How does a small protein cover a greasy surface without falling foul of the charges around it? That is the problem posed by this site on an AAA-type ATPase core domain-containing protein from Caldisphaera, where helices display leucines, a phenylalanine and two tryptophans among lysines and glutamates.

The target sequence: MSFLKSSLHPVISNFIDSKKFIVIYGPPATGKTHLAFEVVKYLLSKSLKVSFIATESSTLTFARHVYNDLNIRAVITKEQLLKEVILSTLSNEFIVIDSINWLFRSFNDETAEKELSFISSLLSLMGGFATGQISEIDEESKMSMDTWVLPWVKVVGITKKFKEGLIELKIERPINLVLEYRITRDGVMWI

The starting design, a helical minibinder of 90 residues: MSKKDAKKFQKKVLKILEEADPDNPQALRALIIANKAIIQFAIVYKPGKKKEGKKFAKKLDEIVQSGLSDKEKIKELKKLAKKVLEAFAE

Backbone model:
């Protein structure tokens, strides 16, 4: 099965193998979803159980086309996300979420903050991979609702467009490291 | 978080944890992880009950390290999760 070959950078796969909770966030069109799929391909190539939780319809369309045998969990409410994360924990599945903060973007729901923080606490203990969206209100490279997620996260990376289709992934935690990649038809090409 | 919202959260989590199959060999690991998450969540968001949270963490370790069978440990861990969530719902 040729599409199961992952082009995940060895730095990232080492974090995955160490069961770290990884969050990669950044602006739209910086390949965060492509990185999530490379993580899925990597885990499947190792015959590991993967729960892919999709919060956006475009992610679902792509995932269903490429990964017919993947356990894809489509969620449209924060309550559904909480449930699917707990169920995946009970099934001992590696959790990949695209994206962790999308369904919680209401800033005035105190229950939402506790639910997001609890999800992050679970992932801090079992490991996981999540993408995050940038806050449009606070601008710059700040992740939406970061107070409730990032304190639990072992590996933090920020994506941004660099130039001419080149994307920078800056890992800030646990160490400062800069990786560069392009999005290709078949996935991600690291420079 | 209001007292009503805390009880709704508690009920959601407990209902899902009760679905853990005691015959599933992964259920023990998952319940240990869930209890750790519930306890560390409770300590962060109810600092006036930090000492109680530490007592729950000790109880968790005692259950894990006990000579109980895996099925017995699963039952005790479901009970512990309930107690922790109830204690931090108030």
């Amino acid at each position: 099965m040729s599409f199961l070959k992952s082009s995940l950078h060895p730095v990232i796969s080492n974090f995955i193998d160490s069961k770290k909770f990884i969050v990669i966030y950044g602006p739209p069109a910086t390949g965060k979803t492509h990185l999530a799929f490379e993580v899925v391909k990597y885990l499947l190539s190792k015959s590991l159980k993967v729960s892919f939780i999709a919060t956006e319809s475009s992610t679902l369309t792509f995932a269903r086309h490429v990964y017919n045998d993947l356990n894809i969990r489509a969620v449209i409410t924060k309550e559904q996300l909480l449930k699917e994360v707990i169920l995946s924990t009970l099934s001992n599945e590696f959790i990949v979420i695209d994206s962790i903060n999308w369904l919680f973007r209401s800033f005035n729901d105190e229950t939402a903050e506790k639910e997001l923080s609890f999800i992050s606490s679970l992932l801090s203990l079992m490991g996981g991979f999540a993408t995050g969206q940038i806050s449009e209100i606070d601008e710059e490279s700040k992740m939406s609702m970061d107070t409730w997620v990032l304190p639990w996260v072992k590996v933090v990376g920020i994506t941004k467009k660099f130039k001419e289709g080149l994307i920078e992934l800056k890992i800030e935690r646990p160490i400062n490291l800069v990786l560069e990649y392009r999005i290709t038809r078949d996935g991600v090409m690291w420079i | 978080m209001s007292k009503k919202d805390a009880k709704k959260f508690q009920k959601k989590v407990l209902k899902i944890l009760e679905e853990a199959d005691p015959d599933n060999p992964q259920a023990l690991r998952a319940l240990i992880i869930a209890n750790k998450a519930i306890i560390q969540f409770a300590i962060v968001y109810k600092p006036g009950k930090k000492k109680e949270g530490k007592k729950f963490a000790k109880k968790l370790d005692e259950i894990v390290q006990s000579g109980l069978s895996d099925k017995e440990k699963i039952k005790e861990l479901k009970k512990l999760a309930k107690k922790v969530l109830e204690a931090f719902a108030e």

Every structure and binding outcome here is predicted by computation, and none is measured.

The first step changes binder Ile33 to Ala, and the interface is likely worse than that of the starting design. From the binder's second helix, isoleucine rests against target Leu125 and Met126. Alanine leaves no reliable binding pose, probably because a methyl group cannot cover that hydrophobic patch.

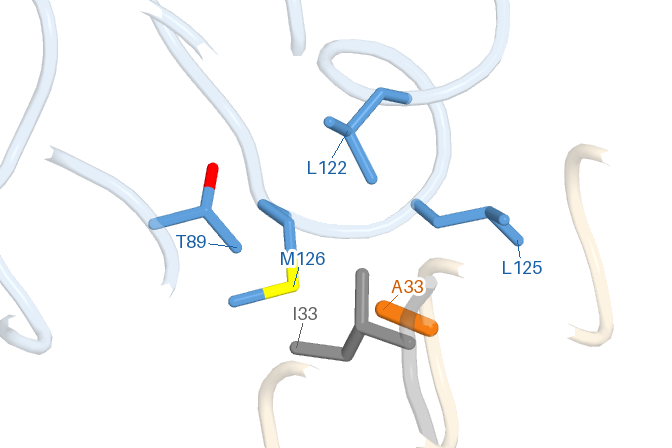
Ile33 to Ala, with the old side chain in gray, the new one in orange and target residues, including Leu125 and Met126, in blue. Dashes in these pictures mark polar contacts in a single prediction; some don't hold up in repeat predictions, and the text doesn't count them.

Next comes Gln26 to Tyr, and all told, the variant is predicted to bind about as well. Glutamine, on the same helix, hydrogen-bonds to target Asn92. Tyrosine instead lies against target Ser91 and Asn92, while binder Asn24 gains a hydrogen bond to the backbone of target Leu90. The trade seems even, and glutamine stays.

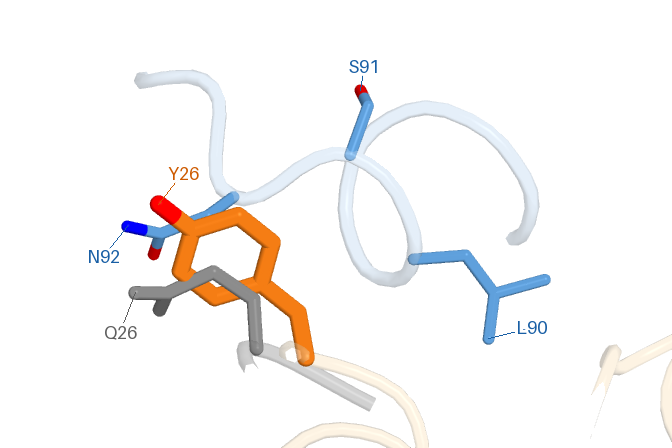
Gln26 to Tyr beside target Leu90, Ser91 and Asn92.

Phe41 to Leu is likely a large improvement. Phenylalanine, farther along the second helix, touches target Lys114 and Phe118. Leucine keeps Phe118 and meets target Ser117 and Trp152, while binder Tyr45 switches its hydrogen bond from that serine to that tryptophan. The smaller, branched side chain appears to fit better between the target's aromatic rings. This design becomes the running best.

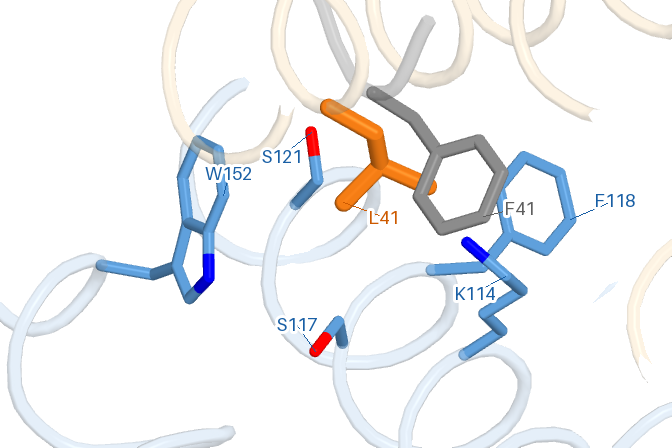
Phe41 to Leu among target Lys114, Ser117, Phe118 and Trp152.

Gln40 to Leu with Asp61 to Arg is a probable impairment, and a large one. Leucine keeps glutamine's contacts with target Leu125 and Trp152 but cannot make its hydrogen bond to target Ser121. Position 61, in the binder's third helix, has no lasting target contact with either charge. The lost bond may matter, but so may the charge reversal.

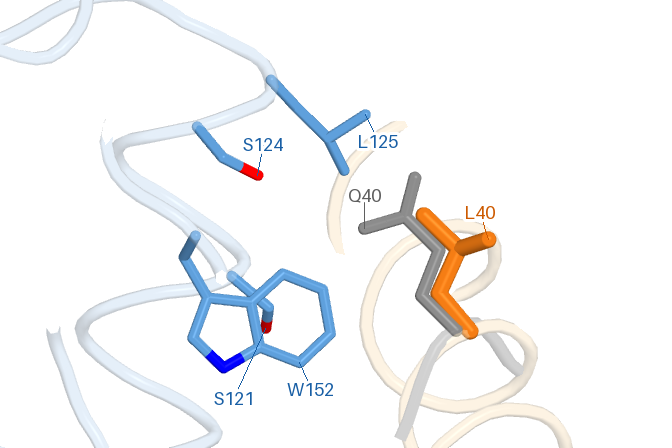
Gln40 to Leu near target Ser121, Leu125 and Trp152.

With Leu41 to Phe and Leu60 to Ala, binding is likely far looser than for the running best. Binder Leu41 sits against target Ser117, Phe118 and Trp152, whereas Leu60, in the third helix, has no steady partner on the target. The variant cannot be placed with confidence, so its contacts cannot tell us which replacement is responsible.

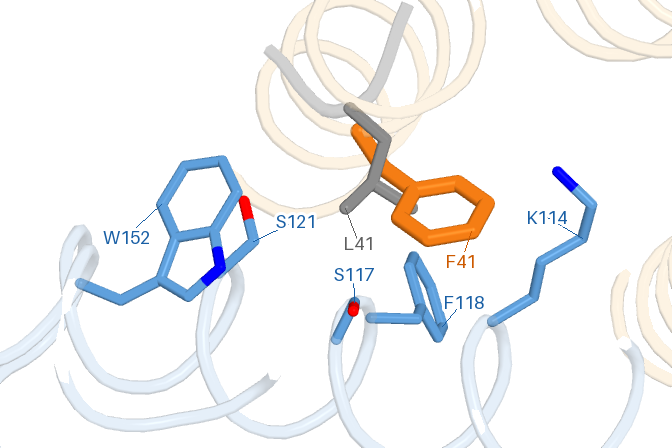
Leu41 to Phe, laid onto the earlier design's pose, with target Ser117, Phe118 and Trp152.

Met1 to Tyr with Phe9 to Met gives an interface likely worse than that of the running best. At the binder's tip, tyrosine keeps methionine's contact with target Lys114 but loses its packing and backbone hydrogen bond with target Glu110. In the first helix, Met9 touches target Lys114, Glu115 and Phe118, just as phenylalanine does. A flexible chain may cover them less well than a flat ring, though either replacement could be at fault.

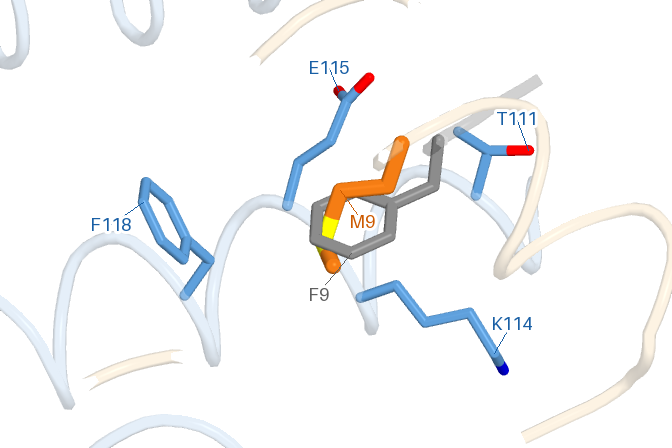
Phe9 to Met beside target Lys114, Glu115 and Phe118.

The next step pairs Gln40 to Phe with Tyr45 to His, and overall the variant is expected to bind far more weakly. In the running best, binder Gln40 bonds to target Ser121, while Tyr45 nestles against target Ser117, Trp148 and Trp152 and hydrogen-bonds to Trp152 and the Thr147 backbone. The variant docks differently: Phe40 lies on target Leu82, Lys114, Glu115 and Phe118, and His45 only grazes Glu115. Together, the original residues seem to hold the helix against the tryptophans.

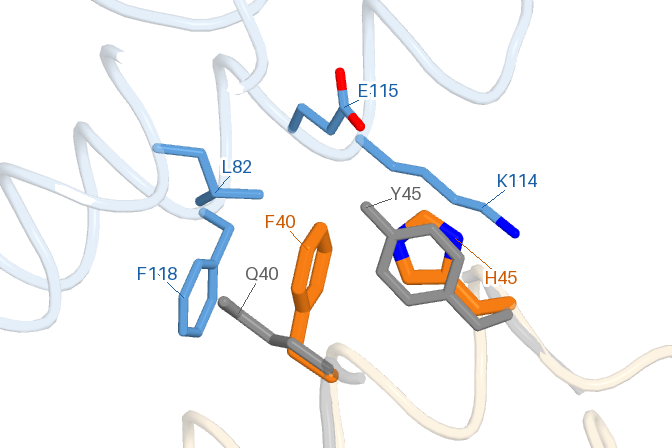
Gln40 to Phe and Tyr45 to His, with the old binder laid onto the new pose, near target Leu82, Lys114, Glu115 and Phe118.

Leu60 to Ala on its own is likely a major setback. Neither side chain makes steady contact with the target, so direct contacts do not explain it. Elsewhere, binder Asp5 loses its hold on target Glu110 and Thr111. Perhaps leucine supports the binder's own fold, and trimming it shifts the helices that do the binding.

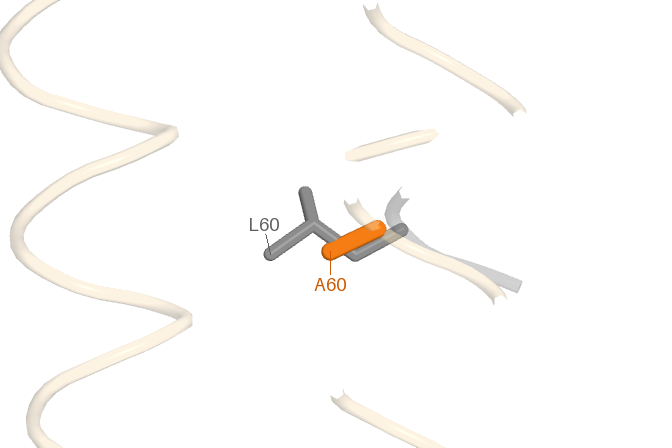
Leu60 to Ala, with no target residue close enough to draw.

For Arg29 to Met with Gln40 to Ile, the probable result is a severe impairment. Arginine, on the second helix, hydrogen-bonds to target Asn92 and the backbone of Thr89, and glutamine to target Ser121. Neither hydrophobic newcomer can supply those bonds, which may be why no dependable pose emerges.

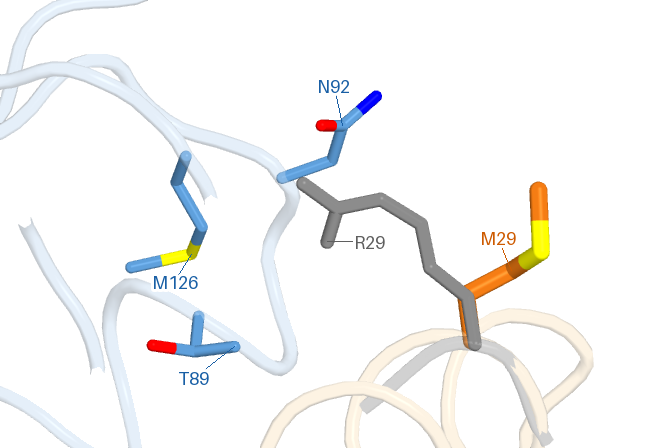
Arg29 to Met, laid onto the earlier design's pose, with target Thr89, Asn92 and Met126.

Asp5 to Ser with Leu41 to Phe likely makes a looser binder than the running best. Serine, in the first helix, stays in touch with target Glu110 and Thr111 and removes a negative charge from beside the glutamate. Phenylalanine leans on target Lys114 and Ser117, giving up leucine's contacts with Phe118 and Trp152. That loss plausibly outweighs any relief from repulsion.

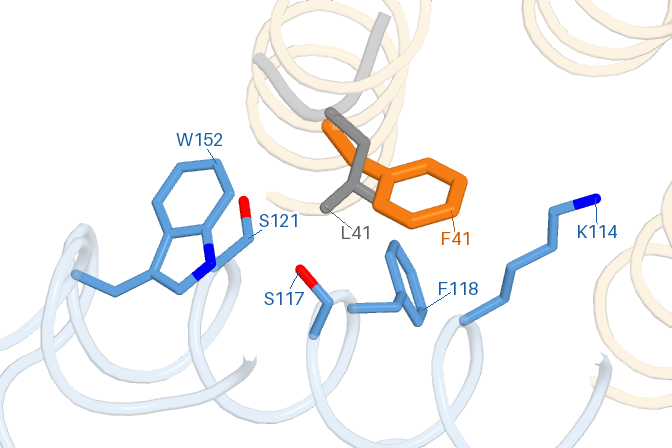
Leu41 to Phe among target Lys114, Ser117, Phe118 and Trp152.

With Asp5 to Ser and Ala30 to Thr, the interface is likely better than that of the running best. Where aspartate sets a like charge beside target Glu110, serine offers it a hydrogen bond, and also packs against target Thr111. Threonine, on the second helix, touches target Thr89 and Leu90 just as alanine does, with a little more bulk. Trading repulsion for a bond is an appealing explanation, but neither replacement is tested alone. Both join Leu41 in the new running best.

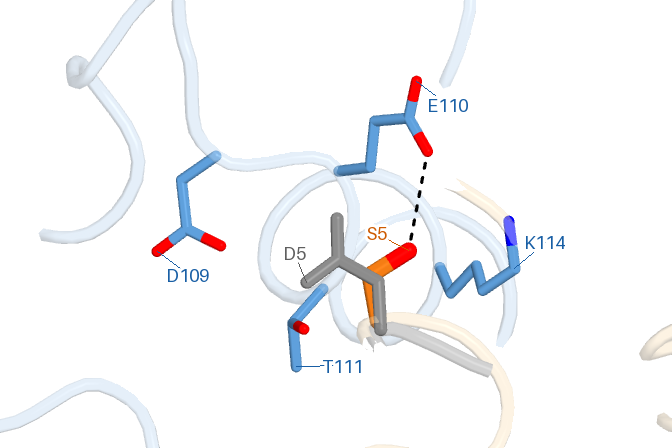
Asp5 to Ser near target Asp109, Glu110, Thr111 and Lys114.

Combine Lys36 to Leu with Leu41 to Phe and, all told, predicted binding is much weaker. Binder position 36, on the second helix, only brushes target Leu125 with either side chain. The clearer change is at 41, where phenylalanine again trades target Phe118 and Trp152 for Lys114.

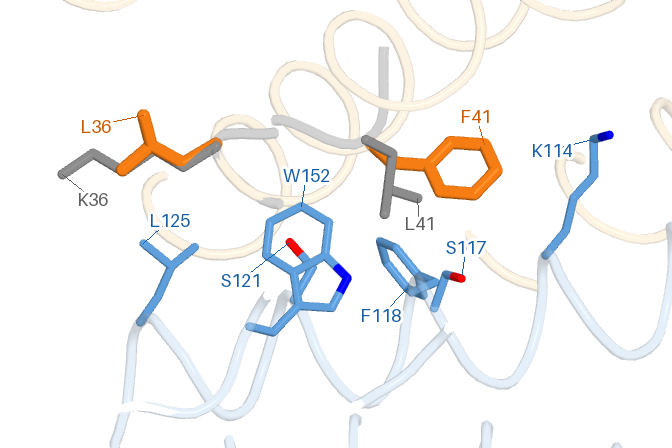
Lys36 to Leu and Leu41 to Phe with target Lys114, Phe118, Leu125 and Trp152.

Leu41 to Phe by itself is likely a large setback. This time the ring keeps target Phe118, yet it still misses Trp152, and binder Tyr45 loses its hydrogen bonds to target Trp152 and the Thr147 backbone. Leucine's advantage therefore seems to lie in how it seats this part of the helix against the tryptophan.

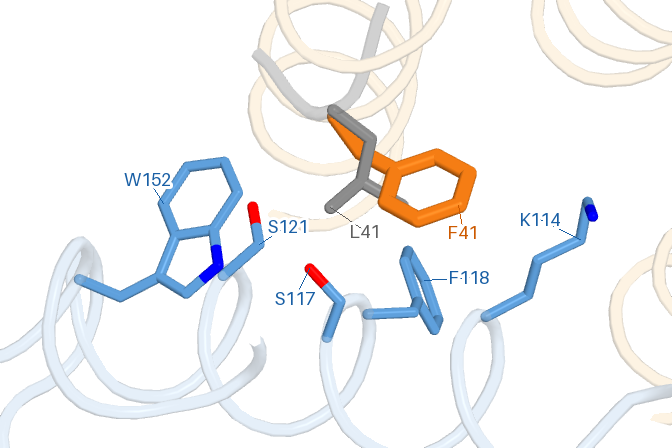
Leu41 to Phe beside target Lys114, Ser117, Phe118 and Trp152.

Lys36 to Leu with Gln40 to Leu probably impairs binding severely. In the running best, the lysine skims target Leu125 and the glutamine rests on target Trp152, now without its bond to Ser121. The variant finds no convincing pose, a result these modest contacts do not readily explain.

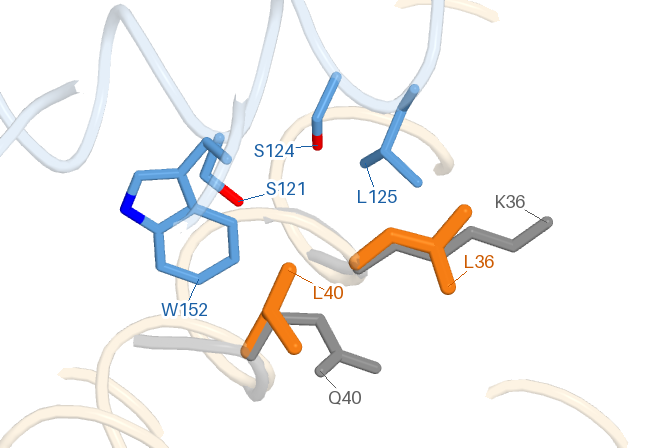
Lys36 to Leu and Gln40 to Leu, laid onto the earlier design's pose, with target Ser121, Leu125 and Trp152.

Gln40 to Leu with Leu60 to Ala leaves binding likely looser than for the running best. Leu40 keeps target Trp152 and adds Leu125, while binder position 60 still has no regular target contact. Binder Lys12 also ends up near the like charge of target Lys78. Since Ala60 is harmful alone in an earlier design, the loss cannot be pinned on Leu40.

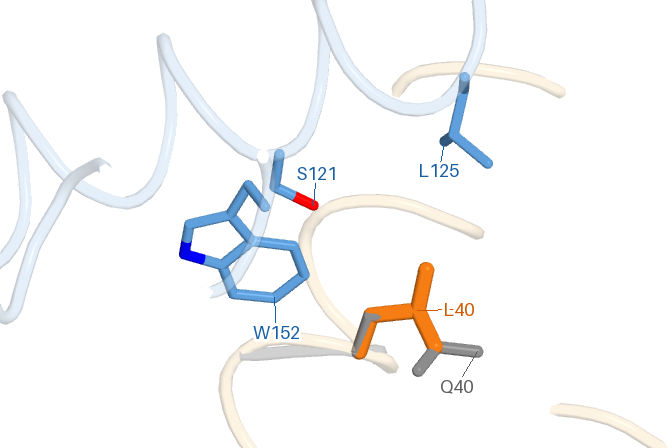
Gln40 to Leu beside target Ser121, Leu125 and Trp152.

For Val44 to Asp, the interface is likely far worse than that of the running best. Valine, on the second helix, lies against target Trp152, which aspartate hardly reaches. Hydrogen bonds also vanish between the backbone of binder Ala37 and target Ser121, and between binder Tyr45 and the backbone of target Thr147. A carboxylate prefers water and is presumably a poor partner for the tryptophan's ring.

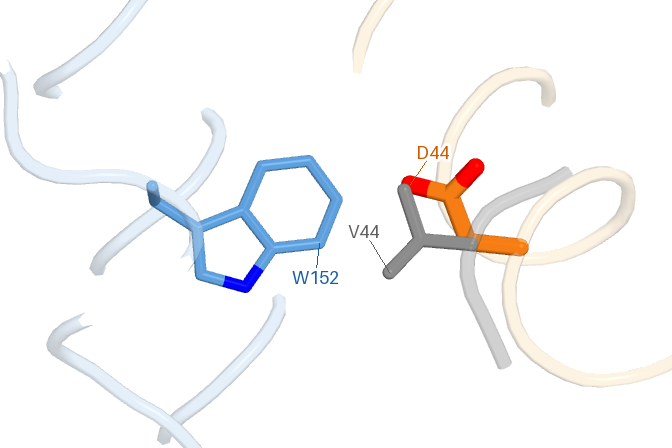
Val44 to Asp next to target Trp152.

The best design overall carries Asp5 to Ser, Ala30 to Thr and Phe41 to Leu. It is predicted to bind far better than the start, with a confidently modelled interface.

Its sequence: MSKKSAKKFQKKVLKILEEADPDNPQALRTLIIANKAIIQLAIVYKPGKKKEGKKFAKKLDEIVQSGLSDKEKIKELKKLAKKVLEAFAE

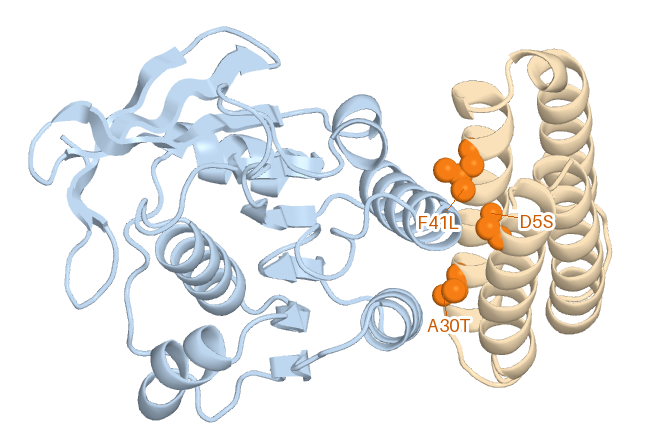
The final complex, with the target in pale blue, the binder in pale orange and the side chains that differ from the start as orange spheres.

So what does this target want? The predictions favor a helix fitted closely to its aromatic residues. Binder position 41 does best with leucine, which spans target Phe118 and Trp152. Beside it, a small hydrophobic Val44 covers Trp152, and Tyr45 offers both a ring and hydrogen bonds. Farther back, binder Ile33 supplies bulk for target Leu125 and Met126, while Phe9, Val13 and Ile16 add packing from the first helix.

At the edges, the predictions lean toward polar partners: binder Ser5 beside target Glu110, in company with Thr30, and the original Arg29 and Gln40, although all of that evidence comes from paired replacements. Binder position 26 accepts glutamine or tyrosine. What the predictions argue against is phenylalanine at binder position 41, a negative charge at 44, and cutting Ile33 or Leu60 down to alanine, even though Leu60 makes no steady contact with the target.